The target is a CopY family transcriptional regulator from Streptomycetaceae, and the sequence used here may represent only one domain of it. The site is a largely helical surface bordered by loops and a strand, and the binder is a 125-residue nanobody. All structures and binding effects described below are computed predictions rather than measurements.

Target sequence: MADTDNERRPSGELEASVLAALWAAGAPQTAAQIRTSIPQPLARTTVATLLARLYEKGAIDRSPAGRGFAYHPVEDAHGLTARRMHRELDQDADRGLVLARFVEGLNSQDEAELRRLLEDDTL

Starting nanobody: QVQLVETGGGLVQAGGSLRLSCAASGRTSGILDMAWFRQAPGTEREFVALIEGGGITHYADSVKGRFVISRDNDKNMAYLQMNSLKSEDTAIYYCGADDGSVDDSLPLLGLFNYWGQGTQVTVSS

Structure prediction before any mutation:
């Protein structure tokens, strides 16, 4: 996978770590609390940047806590992944072509599951 | 005690490139992270790019792949290379610096305690 050697992987990995920390906490967390609970030694500005990005994406929400905010996840991990897939689709002017290329890349198990889901109107 | 001065703004056609510079002076040894923000009329200042003292970078989704932040710690400079510019990139661009002294519970914008005066970037179609 050629794209796994790019710097995109480290960025996505850090966002996932922040989300994992929020899910694990089970309660709203400040940026300082998140920073201490993440195994990577992240700078304050990096944690704040990741939180701002996740908030703008709608993956987390926030409420006032002292002079700042406490954060909590908006959707479960599967819902977040689905939202990311939709965002990628929305970035291309030709959505149909993107969908065609996505379907072409599916393994046989995922293809069968997708066909099953699309035929079932009771999700 | 830290002064930041942005340069390199100007008028450029869509698809073009500009390079912004931010020169830090004063007590610069305490600077940890540097960042670029931008503000278009009628909007709030929004994050563009961040570079840590160790070189790790982060970008807003809207500029990822087009903009590159870098720094030269010996010269106390930060740079923003802006490629494939779009009309939506039109804004005043501000350089910010963080010296670690501000409450780390604040949101990203509030963590930067030094700011430049800004440099105008205008992208025409």
């Amino acid at each position: 996978m050629a794209d796994t050697d790019n710097e995109r992987r480290p960025s996505g990995e850090l966002e996932a770590s922040v989300l994992a920390a929020l899910w694990a906490a089970g309660a709203p967390q400040t940026a300082a609390q998140i920073r201490t609970s993440i195994p990577q030694p992240l700078a304050r500005t990096t944690v704040a940047t990741l939180l701002a990005r996740l908030y703008e994406k709608g993956a987390i929400d926030r409420s006032p806590a002292g002079r700042g905010f406490a954060y909590h996840p908006v959707e479960d991990a599967h819902g977040l992944t689905a939202r990311r897939m939709h965002r990628e689709l929305d970035q291309d002017a030709d959505r149909g072509l993107v969908l065609a290329r996505f379907v072409e890349g599916l393994n046989s198990q995922d293809e069968a599951e997708l066909r099953r889901l699309l035929e079932d109107d009771t999700l | 005690q830290v002064q930041l001065v942005e340069t390199g703004g100007g008028l450029v056609q869509a698809g073009g490139s500009l390079r912004l510079s931010c020169a830090a002076s004063g007590r610069t040894s305490g600077i940890l992270d540097m960042a670029w923000f931008r503000q278009a009329p009628g909007t709030e200042r929004e994050f563009v790019a961040l570079i840590e003292g160790g070189g790790i970078t982060h970008y807003a989704d809207s500029v990822k792949g087009r903009f590159v932040i870098s720094r030269d710690n010996d010269k106390n400079m930060a740079y923003l290379q802006m490629n494939s510019l779009k009309s939506e990139d039109t804004a005043i661009y501000y350089c910010g610096a963080d010296d670690g002294s501000v409450d780390d519970s604040l949101p990203l914008l509030g963590l930067f305690n030094y700011w430049g005066q800004g440099t105008q970037v205008t992208v025409s179609s």

Residues are numbered sequentially along each chain, not by an antibody scheme. In the starting complex, the binder's CDR3 surrounds target Arg44 and Thr45 and reaches Arg67 and Phe69. CDR1 also meets Thr45, CDR2 lies over Ala43, Thr45 and Thr46, and the framework contacts Ser11, Thr49 and Arg53. Each mutant is built on, and compared with, the incumbent, meaning the best design up to that point.

## Mutant 1: H58L

If the binder undergoes H58L, its complex with the target is predicted to form more readily. In CDR2, His58 rests against target Thr46 and hydrogen-bonds to it. Leucine gives up that bond but spreads across target Thr46, Thr49 and Leu50, suggesting that nonpolar coverage suits this patch of methyl groups. Elsewhere, binder Glu52 gains a hydrogen bond to the target Ala43 backbone and the binder Tyr59 backbone gains one to target Arg53, while binder Asp33 and Leu108 lose packing against target Thr45. The mutant becomes the incumbent.

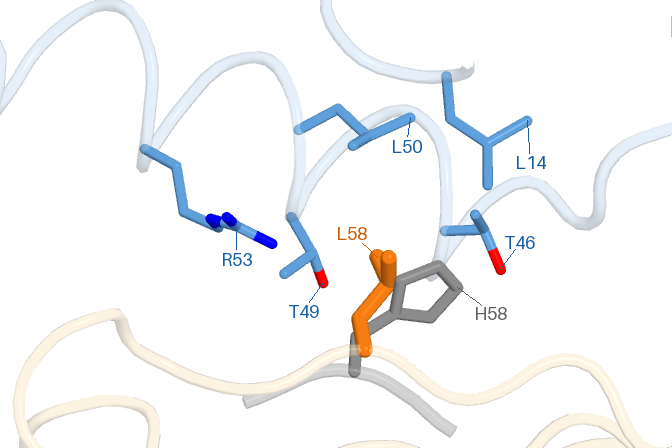
H58L beside target Leu14, Thr46, Thr49, Leu50 and Arg53, with the old side chain in gray, the new in orange and target residues in blue. Dashes in these pictures mark polar contacts in a single prediction; only those that persist from model to model count as bonds in the text.

## Mutant 2: Y59F

According to the model, Y59F probably does little to alter affinity. This CDR2 residue bonds to target Arg53 through its backbone, which phenylalanine does equally, so the hydroxyl appears dispensable. The incumbent stands.

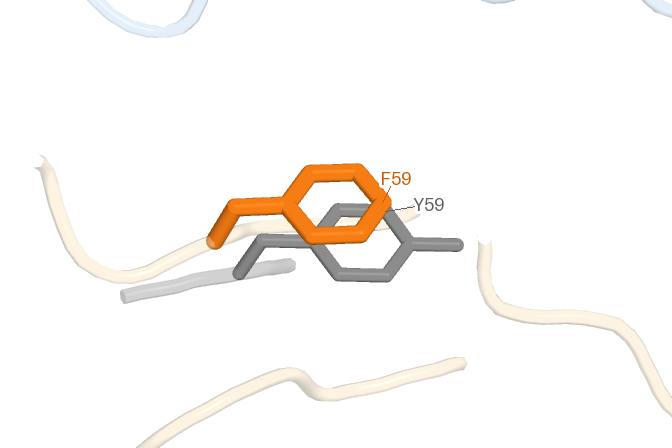
Y59F, with no target residue close enough to be drawn.

## Mutant 3: D104R

Against the target, the D104R mutant is predicted to perform far worse than the incumbent. Asp104 in CDR3 lies against target Arg44, and with arginine in its place no reliable binding arrangement emerges. Repulsion between the positive side chains is a plausible cause. Asp104 stays.

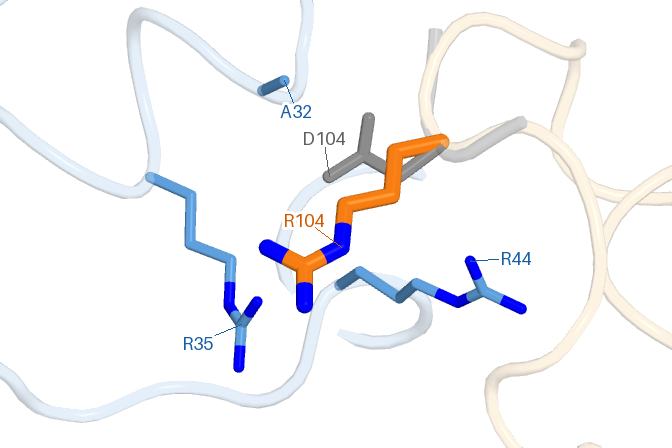
D104R with target Ala32, Arg35 and Arg44.

## Mutant 4: D33M, G100E and D104Q

Together, D33M, G100E and D104Q are expected to weaken the complex greatly. In the incumbent, Asp33 of CDR1 hydrogen-bonds to target Thr45, while in CDR3 Gly100 grazes target Arg44 and Asp104 leans on it. The mutant cannot be placed on the target with confidence. A lost hydrogen bond, a stiffer loop or a displaced charge could each contribute, but their effects cannot be separated. None of the mutations is kept.

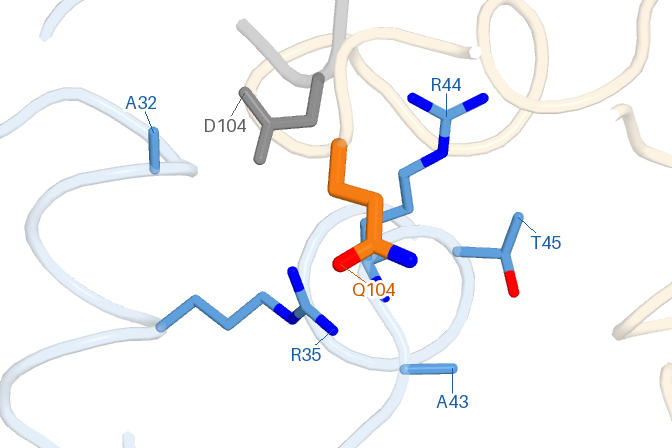
D104Q, with the mutant laid onto the earlier design's pose, near target Ala32, Arg35, Ala43, Arg44 and Thr45.

## Mutant 5: V102T

The V102T mutant's predicted affinity increases. Val102 in CDR3 hydrogen-bonds to target Arg44 through its backbone alone. Threonine has nearly the same shape and keeps that bond, while its hydroxyl adds another to the same arginine, which probably explains the gain. V102T is carried forward.

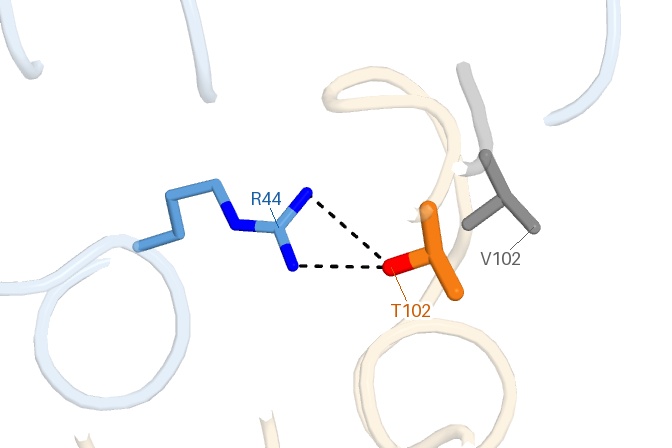
V102T beside target Arg44.

## Mutant 6: Y59M

The binder bearing Y59M is modelled as engaging the target about as tightly as the incumbent does. Tyr59 now only brushes target Arg53, and methionine does the same, so the aromatic ring seems to add little. Tyrosine is retained.

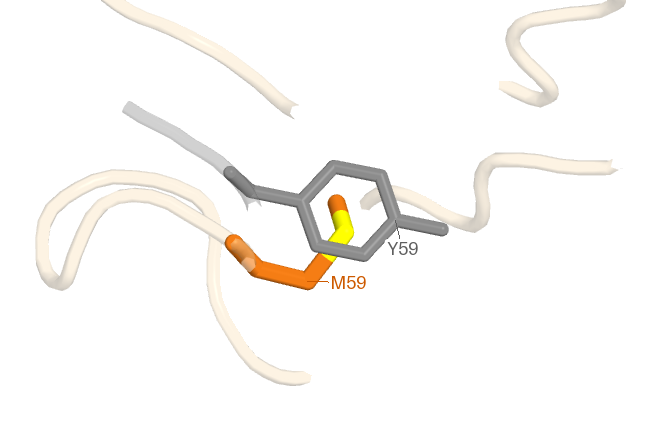
Y59M, with no target residue near enough to appear.

## Mutant 7: F112L

With F112L, the complex is predicted to form more readily. Phe112 in CDR3 sits against target Thr45, which the smaller leucine scarcely reaches. Binder Leu50 gains contact with target Thr46, but binder Asp103 loses a salt bridge to target Arg67, and binder Leu108 draws away from target Ala48 and Thr49. These mostly lost contacts do not explain the improvement. The mutant becomes the incumbent.

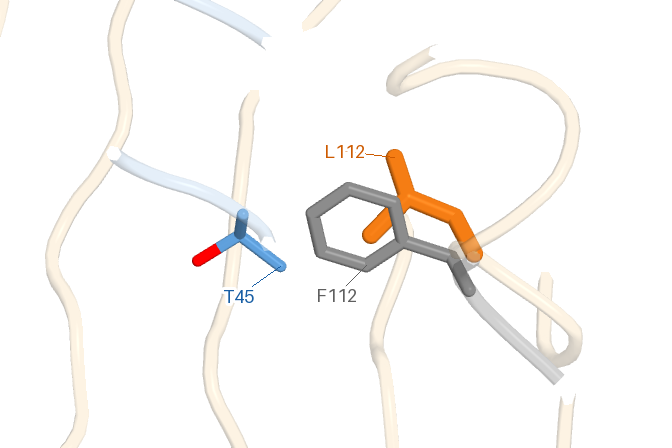
F112L beside target Thr45.

## Mutant 8: T102Q

In the model, T102Q probably lowers affinity. Glutamine keeps the backbone hydrogen bond to target Arg44 but loses the side-chain one. A new bond from the binder Gly100 backbone to that arginine, and contact between binder Pro107 and target Phe69, do not compensate. Polarity alone therefore seems insufficient: the short threonine probably holds its hydroxyl at the distance needed. Thr102 stays.

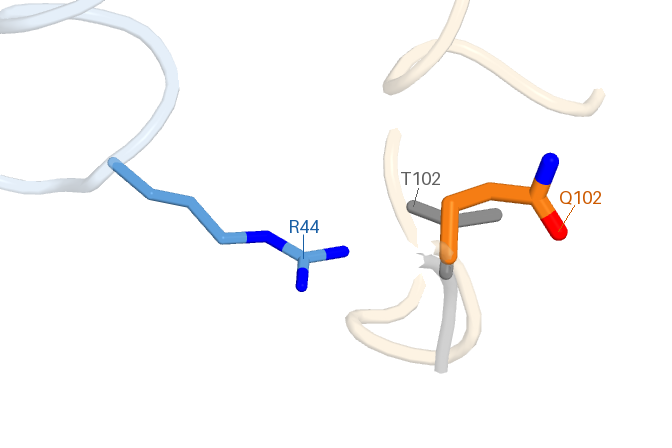
T102Q beside target Arg44.

## Mutant 9: D98E

The D98E mutant is predicted to perform worse than the incumbent. Either acid at this CDR3 position forms a salt bridge with target Arg44 and rests on Thr45. Binder Gly100 and Asp104 even gain contacts with target Arg44, as does binder Pro107 with target Phe69, so the contacts leave the decline unexplained. The longer glutamate may be harder to hold in place. Asp98 is retained.

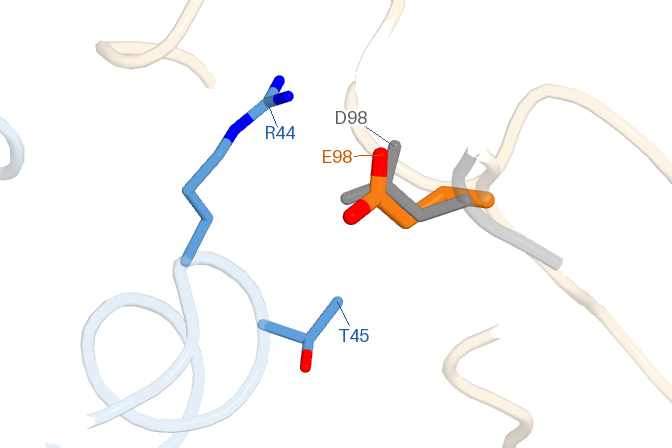
D98E with target Arg44 and Thr45.

## Mutant 10: L50M, L58T and T102A

The combination of L50M, L58T and T102A is expected to weaken the complex severely. Methionine preserves the contacts of CDR2 Leu50 with target Thr45 and Thr46. Where binder Leu58 covers target Ser11, Thr46, Thr49 and Leu50, however, threonine reaches only Thr49, and alanine at 102 forfeits the side-chain bond to target Arg44. Both losses agree with earlier mutants, although no single mutation can be blamed. The incumbent stands.

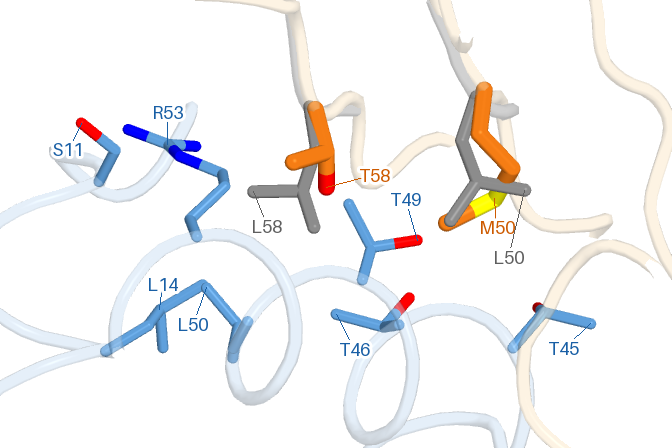
L58T and L50M with target Ser11, Leu14, Thr45, Thr46, Thr49, Leu50 and Arg53.

## Mutant 11: L106Y

The L106Y mutant's computed affinity decreases. Leu106 in CDR3 lies along target Arg67, and tyrosine keeps that contact while adding a hydrogen bond. The contacts thus give no reason for the loss, though a bond to an arginine that can also bond to water may be worth little. Leu106 stays.

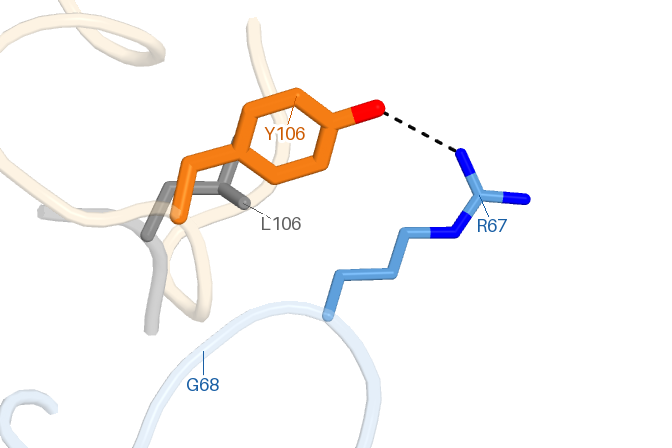
L106Y with target Arg67 and Gly68.

## Mutant 12: L111I

The binder bearing L111I is predicted to engage the target less tightly. Leu111 in CDR3 spans target Arg44 and Thr45, whereas isoleucine, which branches nearer the backbone, meets only Arg44. Losing Thr45 apparently outweighs a new salt bridge between binder Asp104 and target Arg35 and contact between binder Pro107 and target Phe69. Leucine is retained.

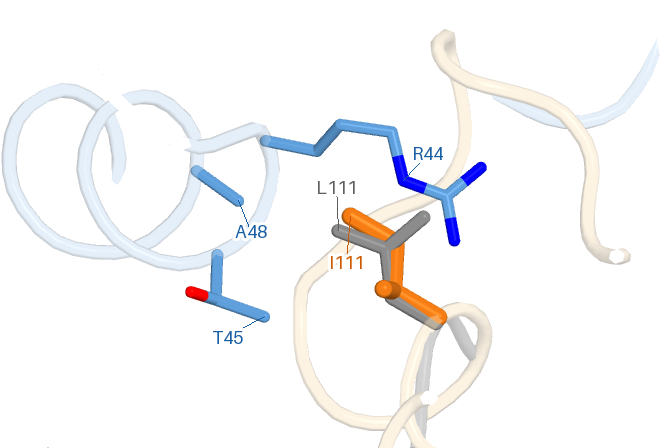
L111I with target Arg44, Thr45 and Ala48.

## Mutant 13: E52T, S105D and L109E

If the binder takes on E52T, S105D and L109E, the complex is predicted to form more readily. In CDR2, Thr52 still rests on target Ala43 but gives up the glutamate's hydrogen bonds to the Ala43 backbone and to Thr46. In CDR3, Ser105 only skims target Thr30, Ala31, Ala32, Gly68 and Phe69, while aspartate settles against Thr30 and hydrogen-bonds to the Ala32 backbone. Position 109 makes no lasting target contact with either side chain.

Binder Asp103 and Pro107 also gain contact with target Arg67 and Phe69, respectively, and binder Leu50 loses target Thr46. Anchoring by Asp105 is a plausible source of the gain, but the credit belongs to the set, and all three mutations are carried forward.

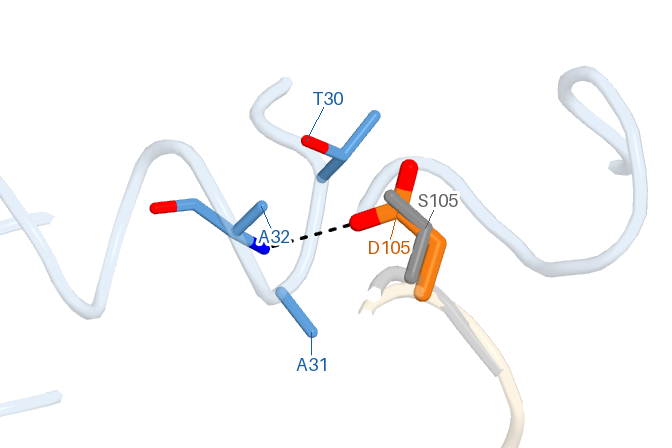
S105D with target Thr30, Ala31 and Ala32.

## Mutant 14: D105V

According to the model, D105V probably lowers affinity sharply, and no dependable complex is obtained. Valine's side chain cannot accept the hydrogen bond from the target Ala32 backbone, and its branched bulk may fit poorly beside target Thr30. Since the earlier serine is compatible with a modelled complex, the position seems to favor a small polar residue. Asp105 stays.

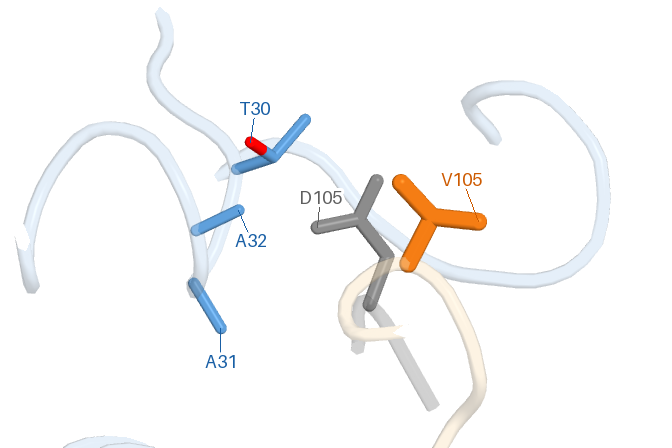
D105V with target Thr30, Ala31 and Ala32.

## Mutant 15: T52I

Against the target, the T52I mutant is predicted to perform far worse than the incumbent. Both side chains rest on target Ala43, so the contacts do not account for so large a drop. Glutamate and threonine are both accommodated here, which hints that a wholly nonpolar residue is unsuitable. Thr52 is retained.

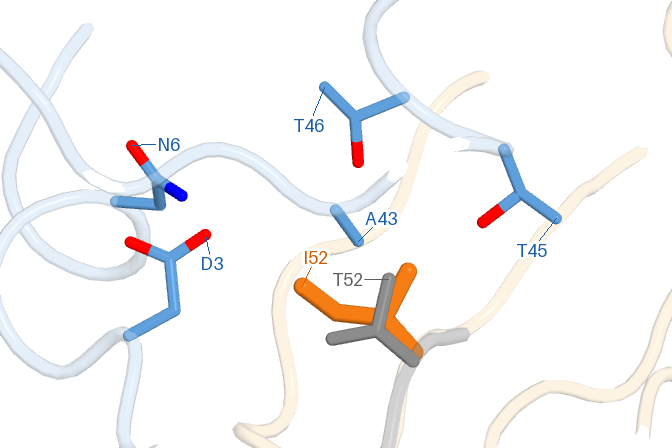
T52I with target Asp3, Asn6, Ala43, Thr45 and Thr46.

## Mutant 16: S101D

S101D is expected to weaken the complex. Serine and aspartate at this CDR3 position both lie at the fringe of target Arg44, so the new charge gains no salt bridge, and binder Asp103 loses contact with target Arg67. Another acid may unsettle a loop already rich in aspartate. Ser101 stays.

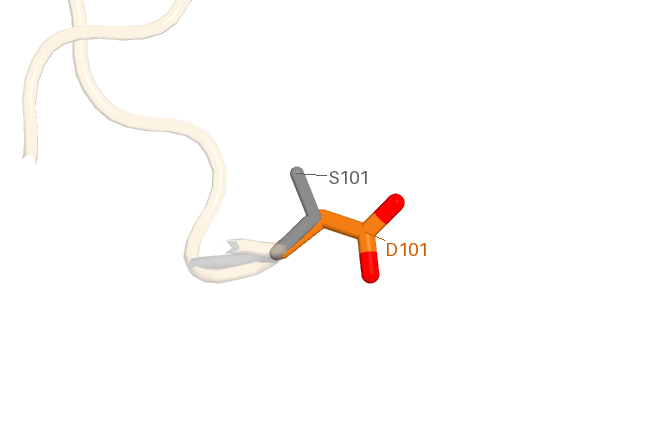
S101D, with no target residue close enough to be shown.

## Mutant 17: L58G

The L58G mutant's predicted affinity falls. Leucine covers target Ser11, Thr46, Thr49 and Leu50, whereas glycine has no side chain and holds no persistent contact. This single mutation supports the inference that nonpolar coverage of the patch matters. Leu58 is retained.

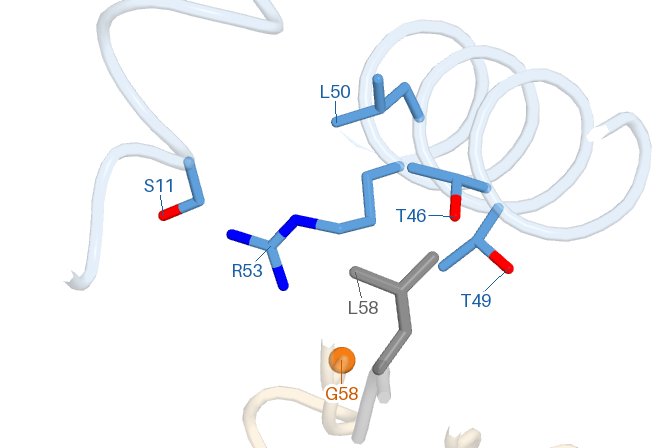
L58G with target Ser11, Thr46, Thr49, Leu50 and Arg53.

## Mutant 18: Y59L

The binder bearing Y59L is modelled as engaging the target about as tightly as the incumbent. The tyrosine's faint contact with target Arg53 becomes a backbone hydrogen bond, without evident benefit. As with phenylalanine and methionine, the side chain seems to matter little, and the incumbent stands.

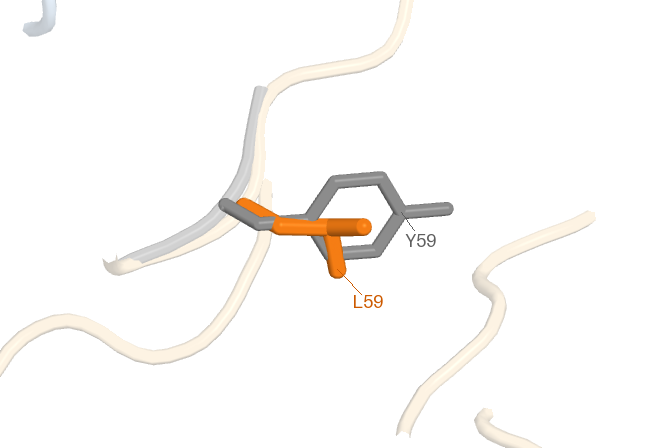
Y59L, with the old binder laid onto the new pose and no target residue close enough to be drawn.

## The resulting design

The best design is mutant 13, which carries E52T, H58L, V102T, S105D, L109E and F112L. It is predicted to bind far better than the starting nanobody, although confidence in its modelled interface is only moderate.

Final nanobody: QVQLVETGGGLVQAGGSLRLSCAASGRTSGILDMAWFRQAPGTEREFVALITGGGITLYADSVKGRFVISRDNDKNMAYLQMNSLKSEDTAIYYCGADDGSTDDDLPLEGLLNYWGQGTQVTVSS

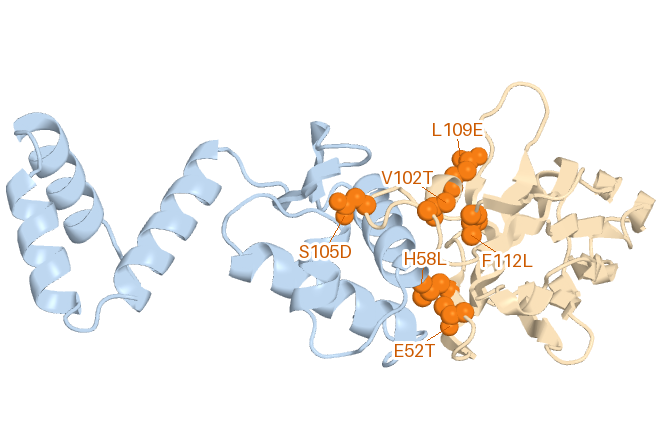
The whole final complex, with the target in pale blue, the binder in pale orange and side chains that differ from the start as orange spheres.

## What the target asks of a binder

The predictions favor an interface centered on target Arg44 and Thr45. Binder Asp98 and Asp104 form salt bridges with the arginine, Thr102 hydrogen-bonds to it, and Leu111 spans both residues. Binder Asp33, Leu50 and Leu108 also surround target Thr45, and binder Asp61 pairs with target Arg53, although none of these is tested alone.

On one flank, the predictions favor leucine at binder position 58 over target Thr46, Thr49 and Leu50, with a polar residue such as threonine at 52 beside target Ala43. On the other, they favor a small hydrogen-bond acceptor such as Asp105 at the target Ala32 backbone, and Leu106 along target Arg67. Leucine is preferred to phenylalanine at binder position 112, for unclear reasons, while 59 tolerates every substitution tried.

In the binder, the predictions argue most strongly against arginine at 104 and branched nonpolar residues at 52 or 105. They also disfavor longer side chains at 98 and 102, glycine at 58, aspartate at 101, tyrosine at 106 and isoleucine at 111. An added hydrogen bond or salt bridge does not guarantee better predicted binding, and side-chain length and shape appear to count as much as charge.